The target is a bacterial DUF1844 domain-containing protein.

Target sequence: MSDKTCRENPMKGVPLDINFTTFIYSLSSSAMVTLGEAADPTTGKVEFHPQMAKHTIDVLGMLKEKFDNGLDEDERKLLCDIVYNLRMTYVNKNK

Starting minibinder sequence: MSILEFLKRFLSSDFPPSDPEFEEVLREFKEFLKENGKNLDGFTPDEIAIVARIFYYVKILLAA

Co-folded model of the target and the binder:
Amino acid sequence: MSDKTCRENPMKGVPLDINFTTFIYSLSSSAMVTLGEAADPTTGKVEFHPQMAKHTIDVLGMLKEKFDNGLDEDERKLLCDIVYNLRMTYVNKNK
Amino acid sequence: MSILEFLKRFLSSDFPPSDPEFEEVLREFKEFLKENGKNLDGFTPDEIAIVARIFYYVKILLAA
């Protein structure tokens, strides 16, 4: 059953598994990095970049507003919570 | 590519929609939205460009 050749990437030719939730979480993670709330996974640095943080958060707010009719209950709650938390973090760090 | 470098490149006007790579990204993004019950109604062309670039970044991140 689980006999695999192992010599090649078993995911070669498999479609990339992305959905709306992972799309939103990835952008949220990027915002947290620009807020200095998480380390940049490539550089390992923790830096606050207020202009880029605001831009990234505003993009998330735009997504919430523009997709509103197409969001199910779970998606709407997810975006609402994410945008609120990121905005609060921005305001608290930008004082 | 760092997250900061990505965000500077793909969320700014420095990566114009006329880039041939972007046209392919936009097509894939529209298909992704359709599969997820979403559409681009109410988006301006600039907003579409920003969000499509983010989709491309997420695809690259998850593929790596």
């Amino acid at each position: 059953m689980s006999d695999k050749t192992c010599r090649e990437n078993p995911m070669k030719g498999v479609p990339l598994d992305i959905n709306f939730t992972t799309f939103i979480y990835s952008l949220s993670s990027s915002a947290m990095v620009t807020l200095g709330e998480a380390a940049d996974p490539t550089t390992g640095k923790v830096e606050f970049h207020p202009q880029m943080a605001k831009h990234t958060i505003d993009v998330l707010g735009m997504l919430k507003e523009k997709f509103d009719n197409g969001l199910d209950e779970d998606e709407r709650k997810l975006l609402c919570d994410i945008v609120y938390n990121l905005r609060m973090t921005y305001v608290n760090k930008n004082k | 590519m760092s997250i900061l470098e990505f965000l500077k490149r793909f969320l700014s006007s420095d990566f114009p929609p006329s880039d041939p790579e972007f046209e392919e990204v936009l097509r894939e993004f529209k298909e992704f939205l359709k599969e997820n019950g979403k559409n681009l109604d109410g988006f301006t062309p600039d907003e579409i460009a920003i969000v499509a670039r983010i989709f491309y970044y997420v695809k690259i991140l998850l593929a790596a």

All structures and binding effects described here are computed predictions, not experimental findings.

## Round 1: positions 8 and 57

Mutating the binder from K to R at position 8 and Y to F at position 57 appears to leave predicted binding about the same. Binder R8 only grazes target M52, against which the lysine packs, and F57 loses the tyrosine's marginal contact with target S30. The starting design remains the current lead.

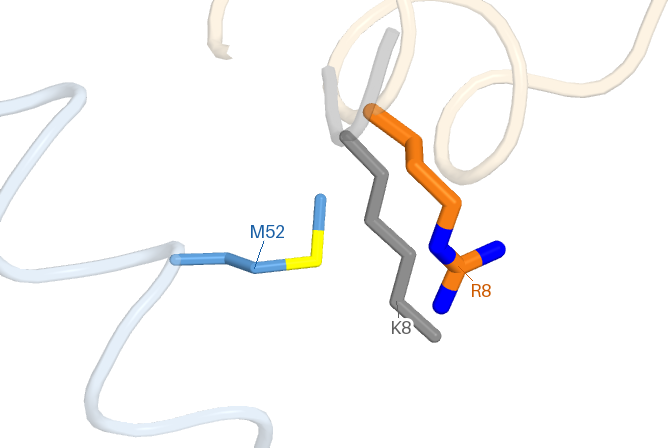
K to R at position 8 beside target M52, with the old side chain gray, the new one orange and the target blue. Dashes in these pictures mark polar contacts in a single prediction; the text follows the consensus of the predictions, so the two can differ.

## Round 2: positions 4, 42 and 43

The variant with L to F at position 4, G to A at position 42 and F to V at position 43 is predicted to be a far weaker binder. It cannot be placed reliably on the target. In the current lead, L4 contacts target H49, G42 forms a backbone hydrogen bond to target K66, and F43 lies against target L63, K66 and F67. Valine may be too small for that last patch, although the effects cannot be separated.

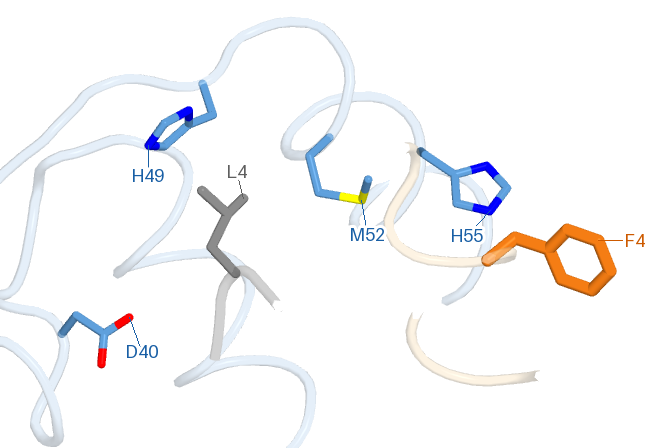
L to F at position 4, overlaid on the earlier pose, with target D40, H49, M52 and H55.

## Round 3: positions 1 and 37

Together, M to P at position 1 and G to S at position 37 are a predicted gain for binding. Binder P1 makes a backbone hydrogen bond to target T42, which methionine only brushes, while position 37 stays in marginal contact with target G70. Binder S2 loses its packing against target T42, and binder Y57 gains a hydrogen bond to target S30. The new bonds may account for the gain, and both mutations are carried forward.

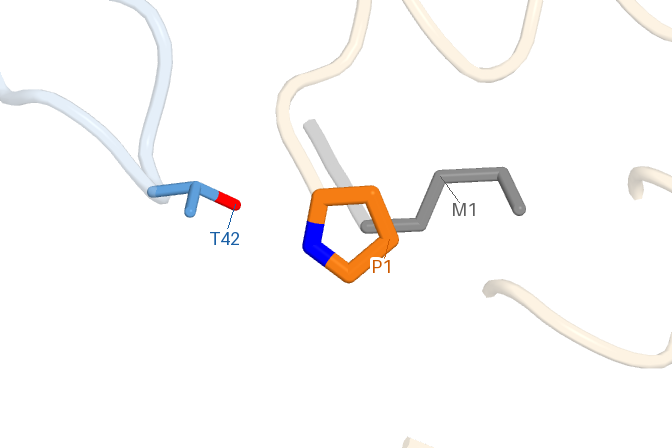
M to P at position 1, with target T42.

## Round 4: positions 39 and 59

The binder bearing N to D at position 39 and K to D at position 59 is expected to engage the target far less tightly than the current lead. No reliable pose emerges. The original residues only graze target F67 and I18, respectively, so lost contacts explain little. Negative charge beside these hydrophobic residues may be unfavorable.

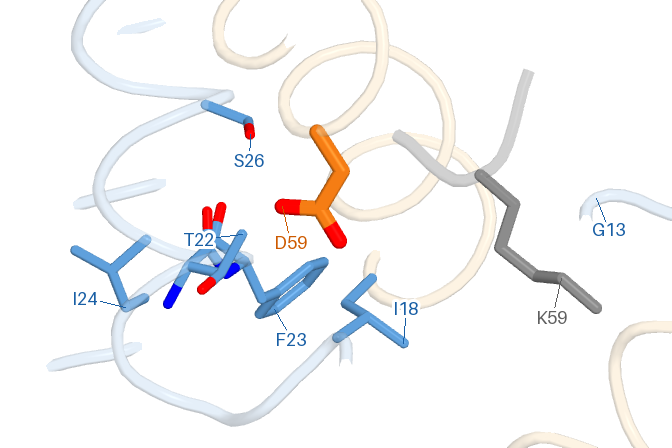
K to D at position 59, overlaid on the earlier pose, with target residues including I18, T22 and F23.

## Round 5: positions 50 and 54

Mutating I to T at position 50 and I to L at position 54 appears to improve predicted binding. Both lie in the binder's third helix, where position 50 still only brushes target V59. Binder L54 keeps target L27 and V59 but gives up F23. Binder Y57 and V58 now also reach target L27, and binder F43 reaches target M62. This added hydrophobic packing may outweigh the contacts that binder I3 and V58 lose with target S30 and I18, respectively. The variant becomes the current lead.

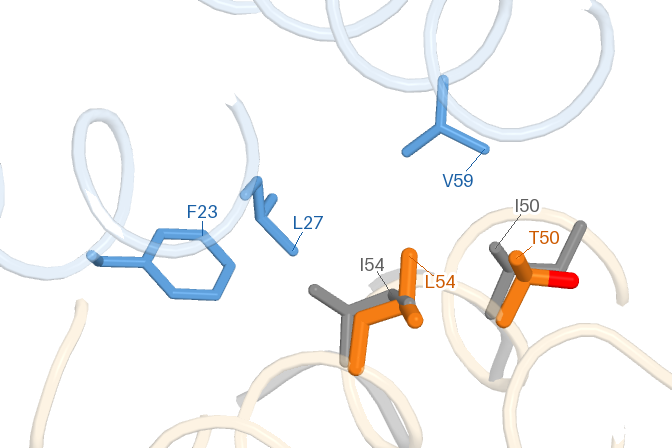
I to L at position 54 and I to T at position 50, with target F23, L27 and V59.

## Round 6: positions 5, 7 and 22

With E to T at position 5, L to Q at position 7 and F to M at position 22, the variant is modelled as a weaker binder. Positions 5 and 22 have no persistent target contact before or after. Binder Q7 keeps target M52 and adds a hydrogen bond to T56. That bond may not compensate for the packing lost between binder I3 and target D40 and between binder Y57 and target L27.

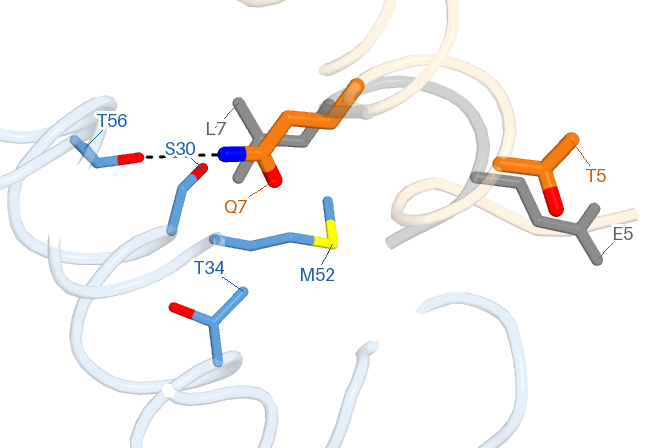
L to Q at position 7 and E to T at position 5, with target S30, T34, M52 and T56.

## Round 7: positions 2 and 32

S to R at position 2 with F to W at position 32 is a predicted loss for binding. Binder position 2 stays peripheral. In the second helix, W32 retains target I18, N19, F20 and F23 and adds a hydrogen bond to the I18 backbone. Despite some gains elsewhere, binder I3, N36 and F55 lose packing against target D40, F20 and I18, respectively. The larger ring may displace its neighbors.

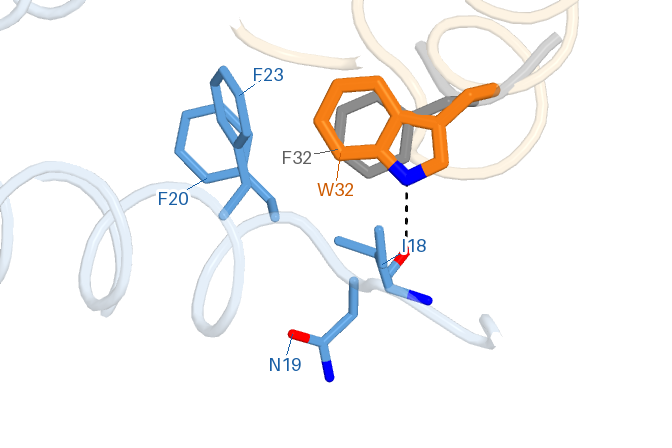
F to W at position 32, with target I18, N19, F20 and F23.

## Round 8: positions 3, 7 and 13

The binder bearing I to L at position 3, L to Q at position 7 and S to G at position 13 is predicted to engage the target less tightly. Binder I3 contacts target D40 and P41, whereas L3 only grazes target S30. Binder Q7 keeps target M52, and position 13 remains off the interface. Binder F43 and Y57 lose target M62 and L27, respectively, suggesting a shift that extends beyond the first helix.

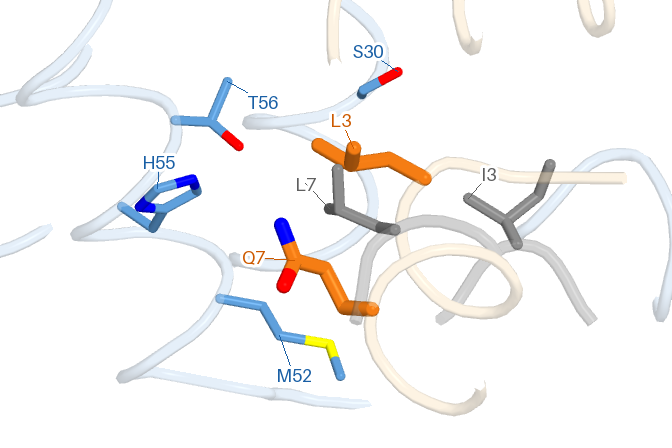
I to L at position 3 and L to Q at position 7, with the old binder overlaid on the new pose near target S30, M52, H55 and T56.

## Round 9: positions 3, 4 and 8

Mutating I to L at position 3, L to A at position 4 and K to L at position 8 appears to improve modelled binding. Binder L3 now sits against target S30, V33 and P41 and keeps the backbone hydrogen bond to D40. Binder A4 preserves contacts with target D40 and H49, and L8 with target M52, although binder F43 loses target M62. The contrast with round 8 suggests that the fit of L3 depends on its neighbors. All three mutations are carried forward.

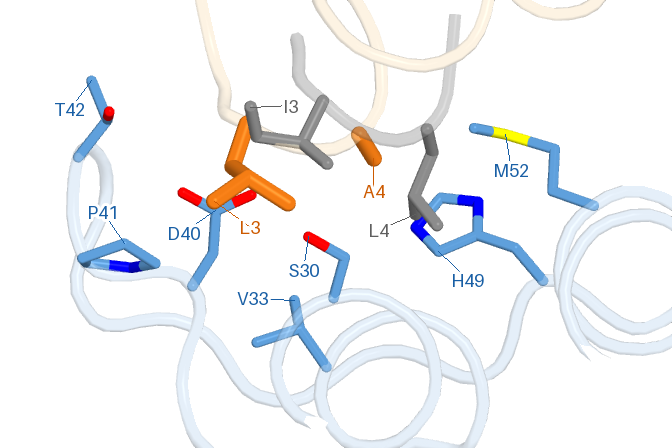
I to L at position 3 and L to A at position 4, with target residues including S30, V33, D40, P41 and H49.

## Round 10: positions 5, 7 and 42

The variant combining E to T at position 5, L to Q at position 7 and G to K at position 42 is predicted to be a much weaker binder. Binder T5 gains a hydrogen bond to target D40, and binder Q7 gains bonds to target S30 and T56. Position 42 keeps its backbone bond to target K66. However, binder L3 loses target V33, D40 and P41, so the new polar contacts may come at the expense of a better-seated first helix.

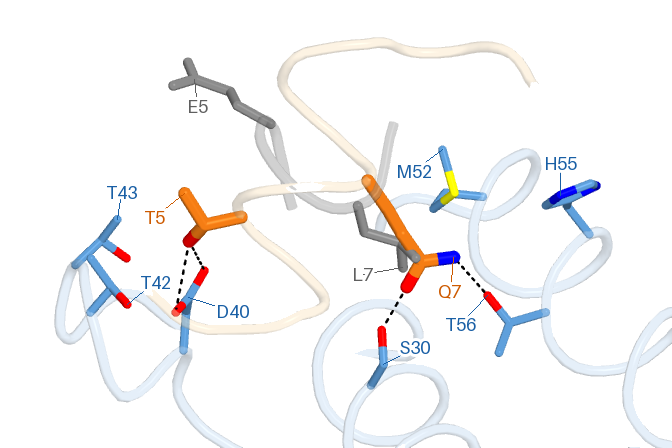
L to Q at position 7 and E to T at position 5, with target residues including S30, D40, M52 and T56.

## Round 11: positions 30, 57 and 62

Taken together, K to R at position 30, Y to L at position 57 and L to A at position 62 are a large predicted loss. Binder position 30 stays off the interface, and position 62 trades target I18 for L16. Binder L57 reproduces neither the tyrosine's packing against target L27 and S30 nor its hydrogen bond to S30, a plausible source of the decline. Binder V58 also loses target L27, and A4 loses its bond to target D40.

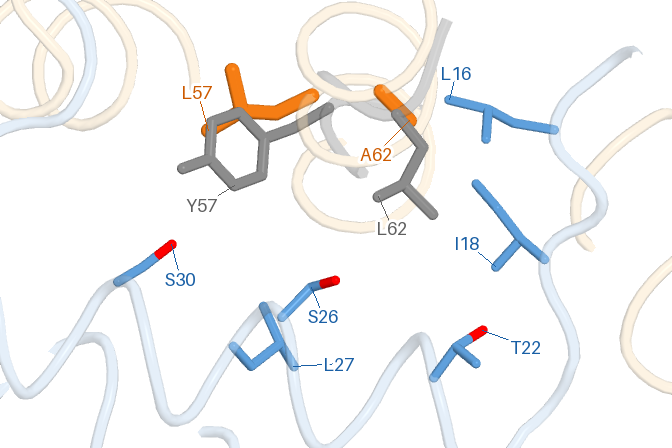
L to A at position 62 and Y to L at position 57, with target residues including L16, I18, L27 and S30.

## Round 12: positions 33 and 42

The binder bearing L to A at position 33 and G to K at position 42 is expected to engage the target about as tightly as the current lead. Binder A33 no longer reaches target F67, but binder L40 now does. Binder K42 keeps the backbone bond to target K66 and adds a salt bridge to D68, while binder F43 regains target M62. Gains and losses may cancel, and neither mutation is kept.

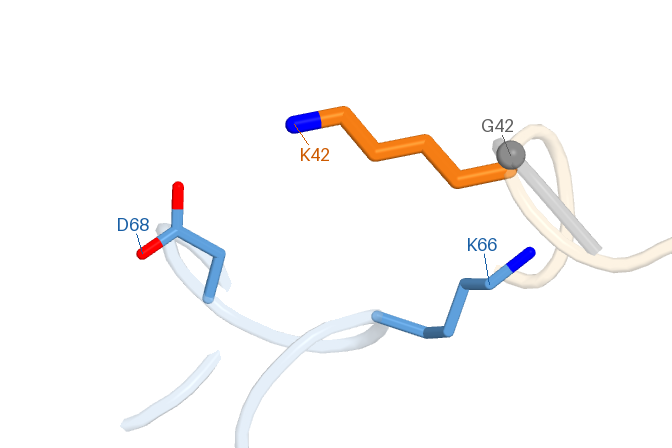
G to K at position 42, with target K66 and D68.

## Round 13: positions 14, 18 and 55

Mutating D to E at position 14, S to T at position 18 and F to Y at position 55 appears to improve computed binding. The first two lie in a binder loop with no persistent target contact. Binder Y55 keeps the phenylalanine's packing against target F23 but loses I18. The contacts do not explain the improvement. The variant becomes the current lead.

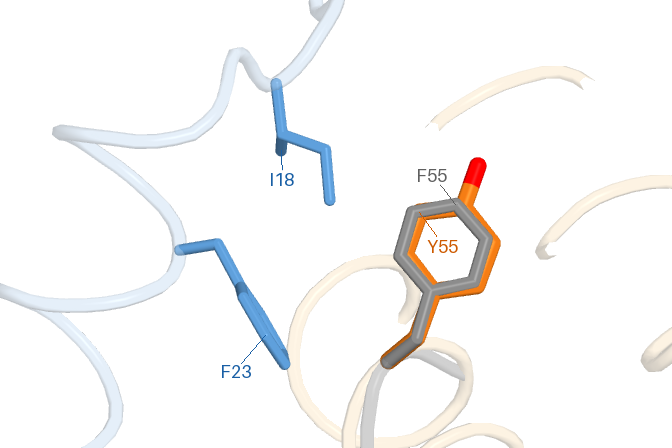
F to Y at position 55, with target I18 and F23.

## Round 14: positions 57 and 61

With Y to G at position 57 and L to Y at position 61, the variant is modelled as a far weaker binder. Glycine removes the contacts with target L27 and S30 and may also destabilize the third helix. Binder position 61 moves from grazing target S30 to grazing P41 and T42. Binder S2 picks up target D40, while binder L3 gains target S26 but loses V33, D40 and P41.

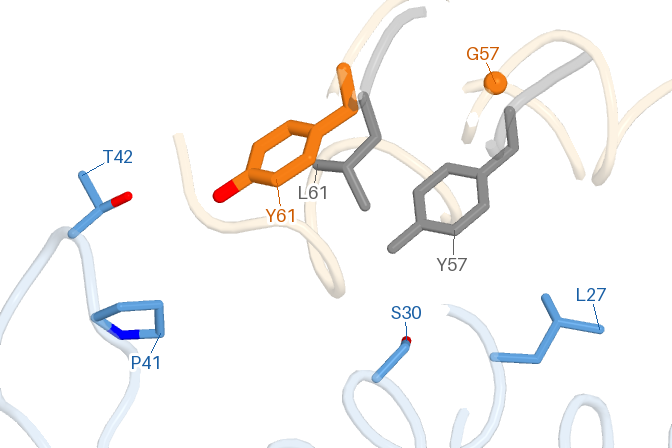
Y to G at position 57 and L to Y at position 61, with target L27, S30, P41 and T42.

## Round 15: positions 7 and 15

L to Q at position 7 with F to L at position 15 is a large computed loss for binding. Binder Q7 exchanges packing against target M52 for a hydrogen bond to T56. Binder L3 loses target S30, and binder Y57 loses its packing against target L27 and its bond to S30. Position 15 has no persistent target contact, although it could affect the binder's fold.

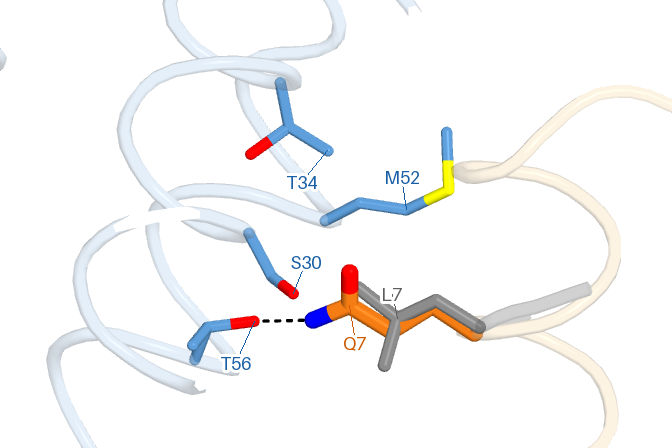
L to Q at position 7, with target S30, T34, M52 and T56.

## Round 16: positions 7, 28 and 56

The binder bearing L to Q at position 7, E to D at position 28 and Y to F at position 56 is predicted to engage the target far less tightly. Of these positions, only 7 contacts the target, keeping M52 and adding a bond to T56. Binder A4 loses target D40 and M52, and binder Y57 loses target L27. The repeated declines suggest that polar glutamine fits position 7 poorly, although none of these variants isolates it.

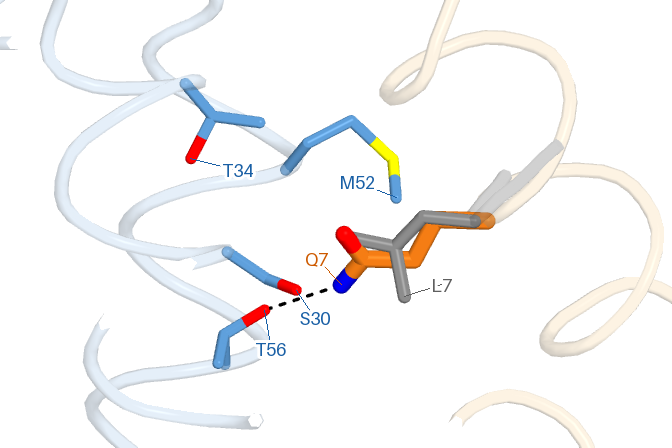
L to Q at position 7, beside target S30, T34, M52 and T56.

## Round 17: positions 5, 44 and 56

Mutating E to T at position 5, T to S at position 44 and Y to F at position 56 appears to impair predicted binding. None of these positions holds a persistent target contact before or after, and the only contact change is added packing between binder K38 and target L71. The interface offers no clear explanation.

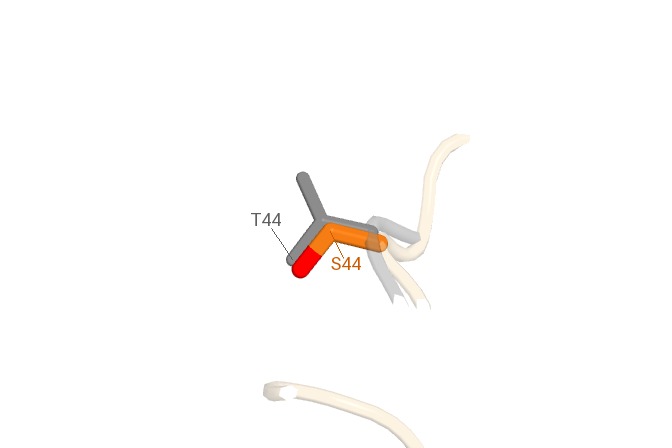
T to S at position 44, with no target residue near enough to be drawn.

## Round 18: positions 4, 22 and 61

The variant with A to V at position 4, F to M at position 22 and L to A at position 61 is expected to be a much weaker binder. Binder A4 contacts target D40, H49 and M52, whereas V4 merely brushes target V33. Positions 22 and 61 end up without persistent contacts, and binder L3 and Y57 lose target S30 and L27, respectively. Because the larger leucine fits position 4 in earlier leads, any penalty from valine may reflect its branching near the helix backbone rather than its size.

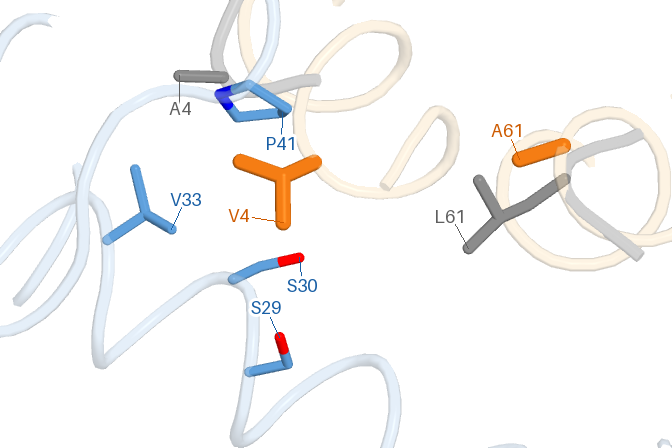
A to V at position 4 and L to A at position 61, with the old binder overlaid on the new pose near target S29, S30, V33 and P41.

## Round 19: positions 7 and 8

L to I at position 7 with L to A at position 8 amounts to a large predicted loss. Binder I7 retains target M52, but the short A8 no longer reaches it. Binder A4 loses target D40 and M52, and binder Y57 loses target L27. Reduced hydrophobic coverage, altered branching or both may unseat the first helix.

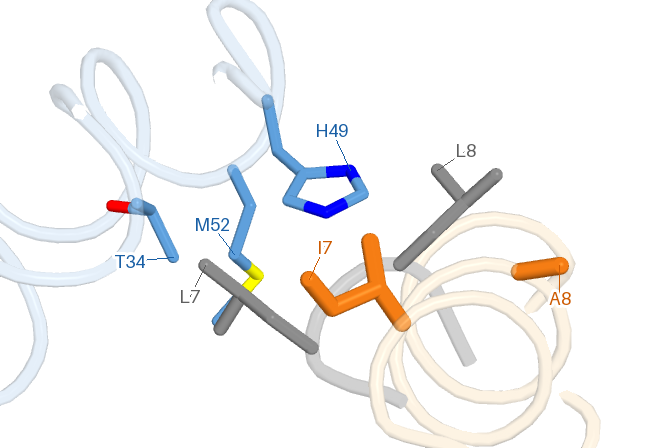
L to I at position 7 and L to A at position 8, with the old binder overlaid on the new pose near target T34, H49 and M52.

## Final design and target preferences

The best design is the round 13 variant, which accumulates the mutations of rounds 3, 5, 9 and 13 and is predicted to bind far better than the starting design.

Final sequence: PSLAEFLLRFLSSEFPPTDPEFEEVLREFKEFLKENSKNLDGFTPDEIATVARLYYYVKILLAA

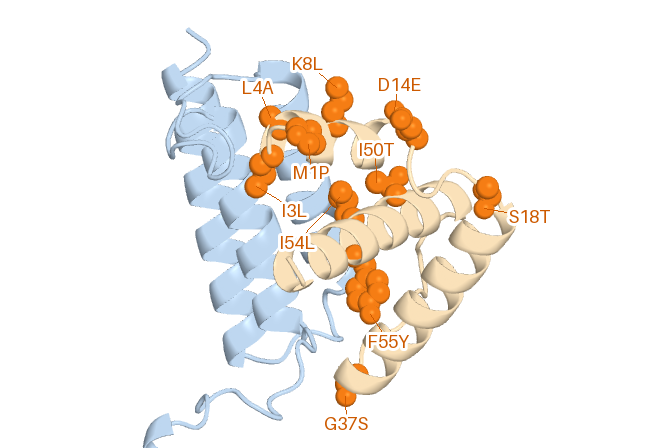
The final complex, with the target pale blue, the binder pale orange and side chains that differ from the start as orange spheres.

The predictions favor a broad hydrophobic face supported by a few polar contacts. In the first helix, they favor leucine at position 3 against target S30, V33 and P41, alanine at position 4 beside target D40 and H49, and leucines at positions 7, 8 and 11 around target M52. In the third helix, aliphatic V51, L54 and V58 and aromatic Y55 cover the surface around target F23 and L27. Tyrosine suits position 57, offering both a ring for target L27 and a hydroxyl for target S30.

Between these helices, every lead keeps binder F32 against target I18, N19, F20 and F23, and binder F43 against target L63, K66 and F67. Binder K38 and E47 form salt bridges to target E75 and K66, respectively, although alternatives there are untested.

Because the mutations come in groups, individual attributions remain inferences. The predictions disfavor variants with glutamine at position 7, phenylalanine or valine at 4, alanine at 8, tryptophan at 32, aspartate at 39 and 59, or no aromatic ring at 43 or 57. Overall, they favor preserving hydrophobic packing over adding hydrogen bonds at its expense.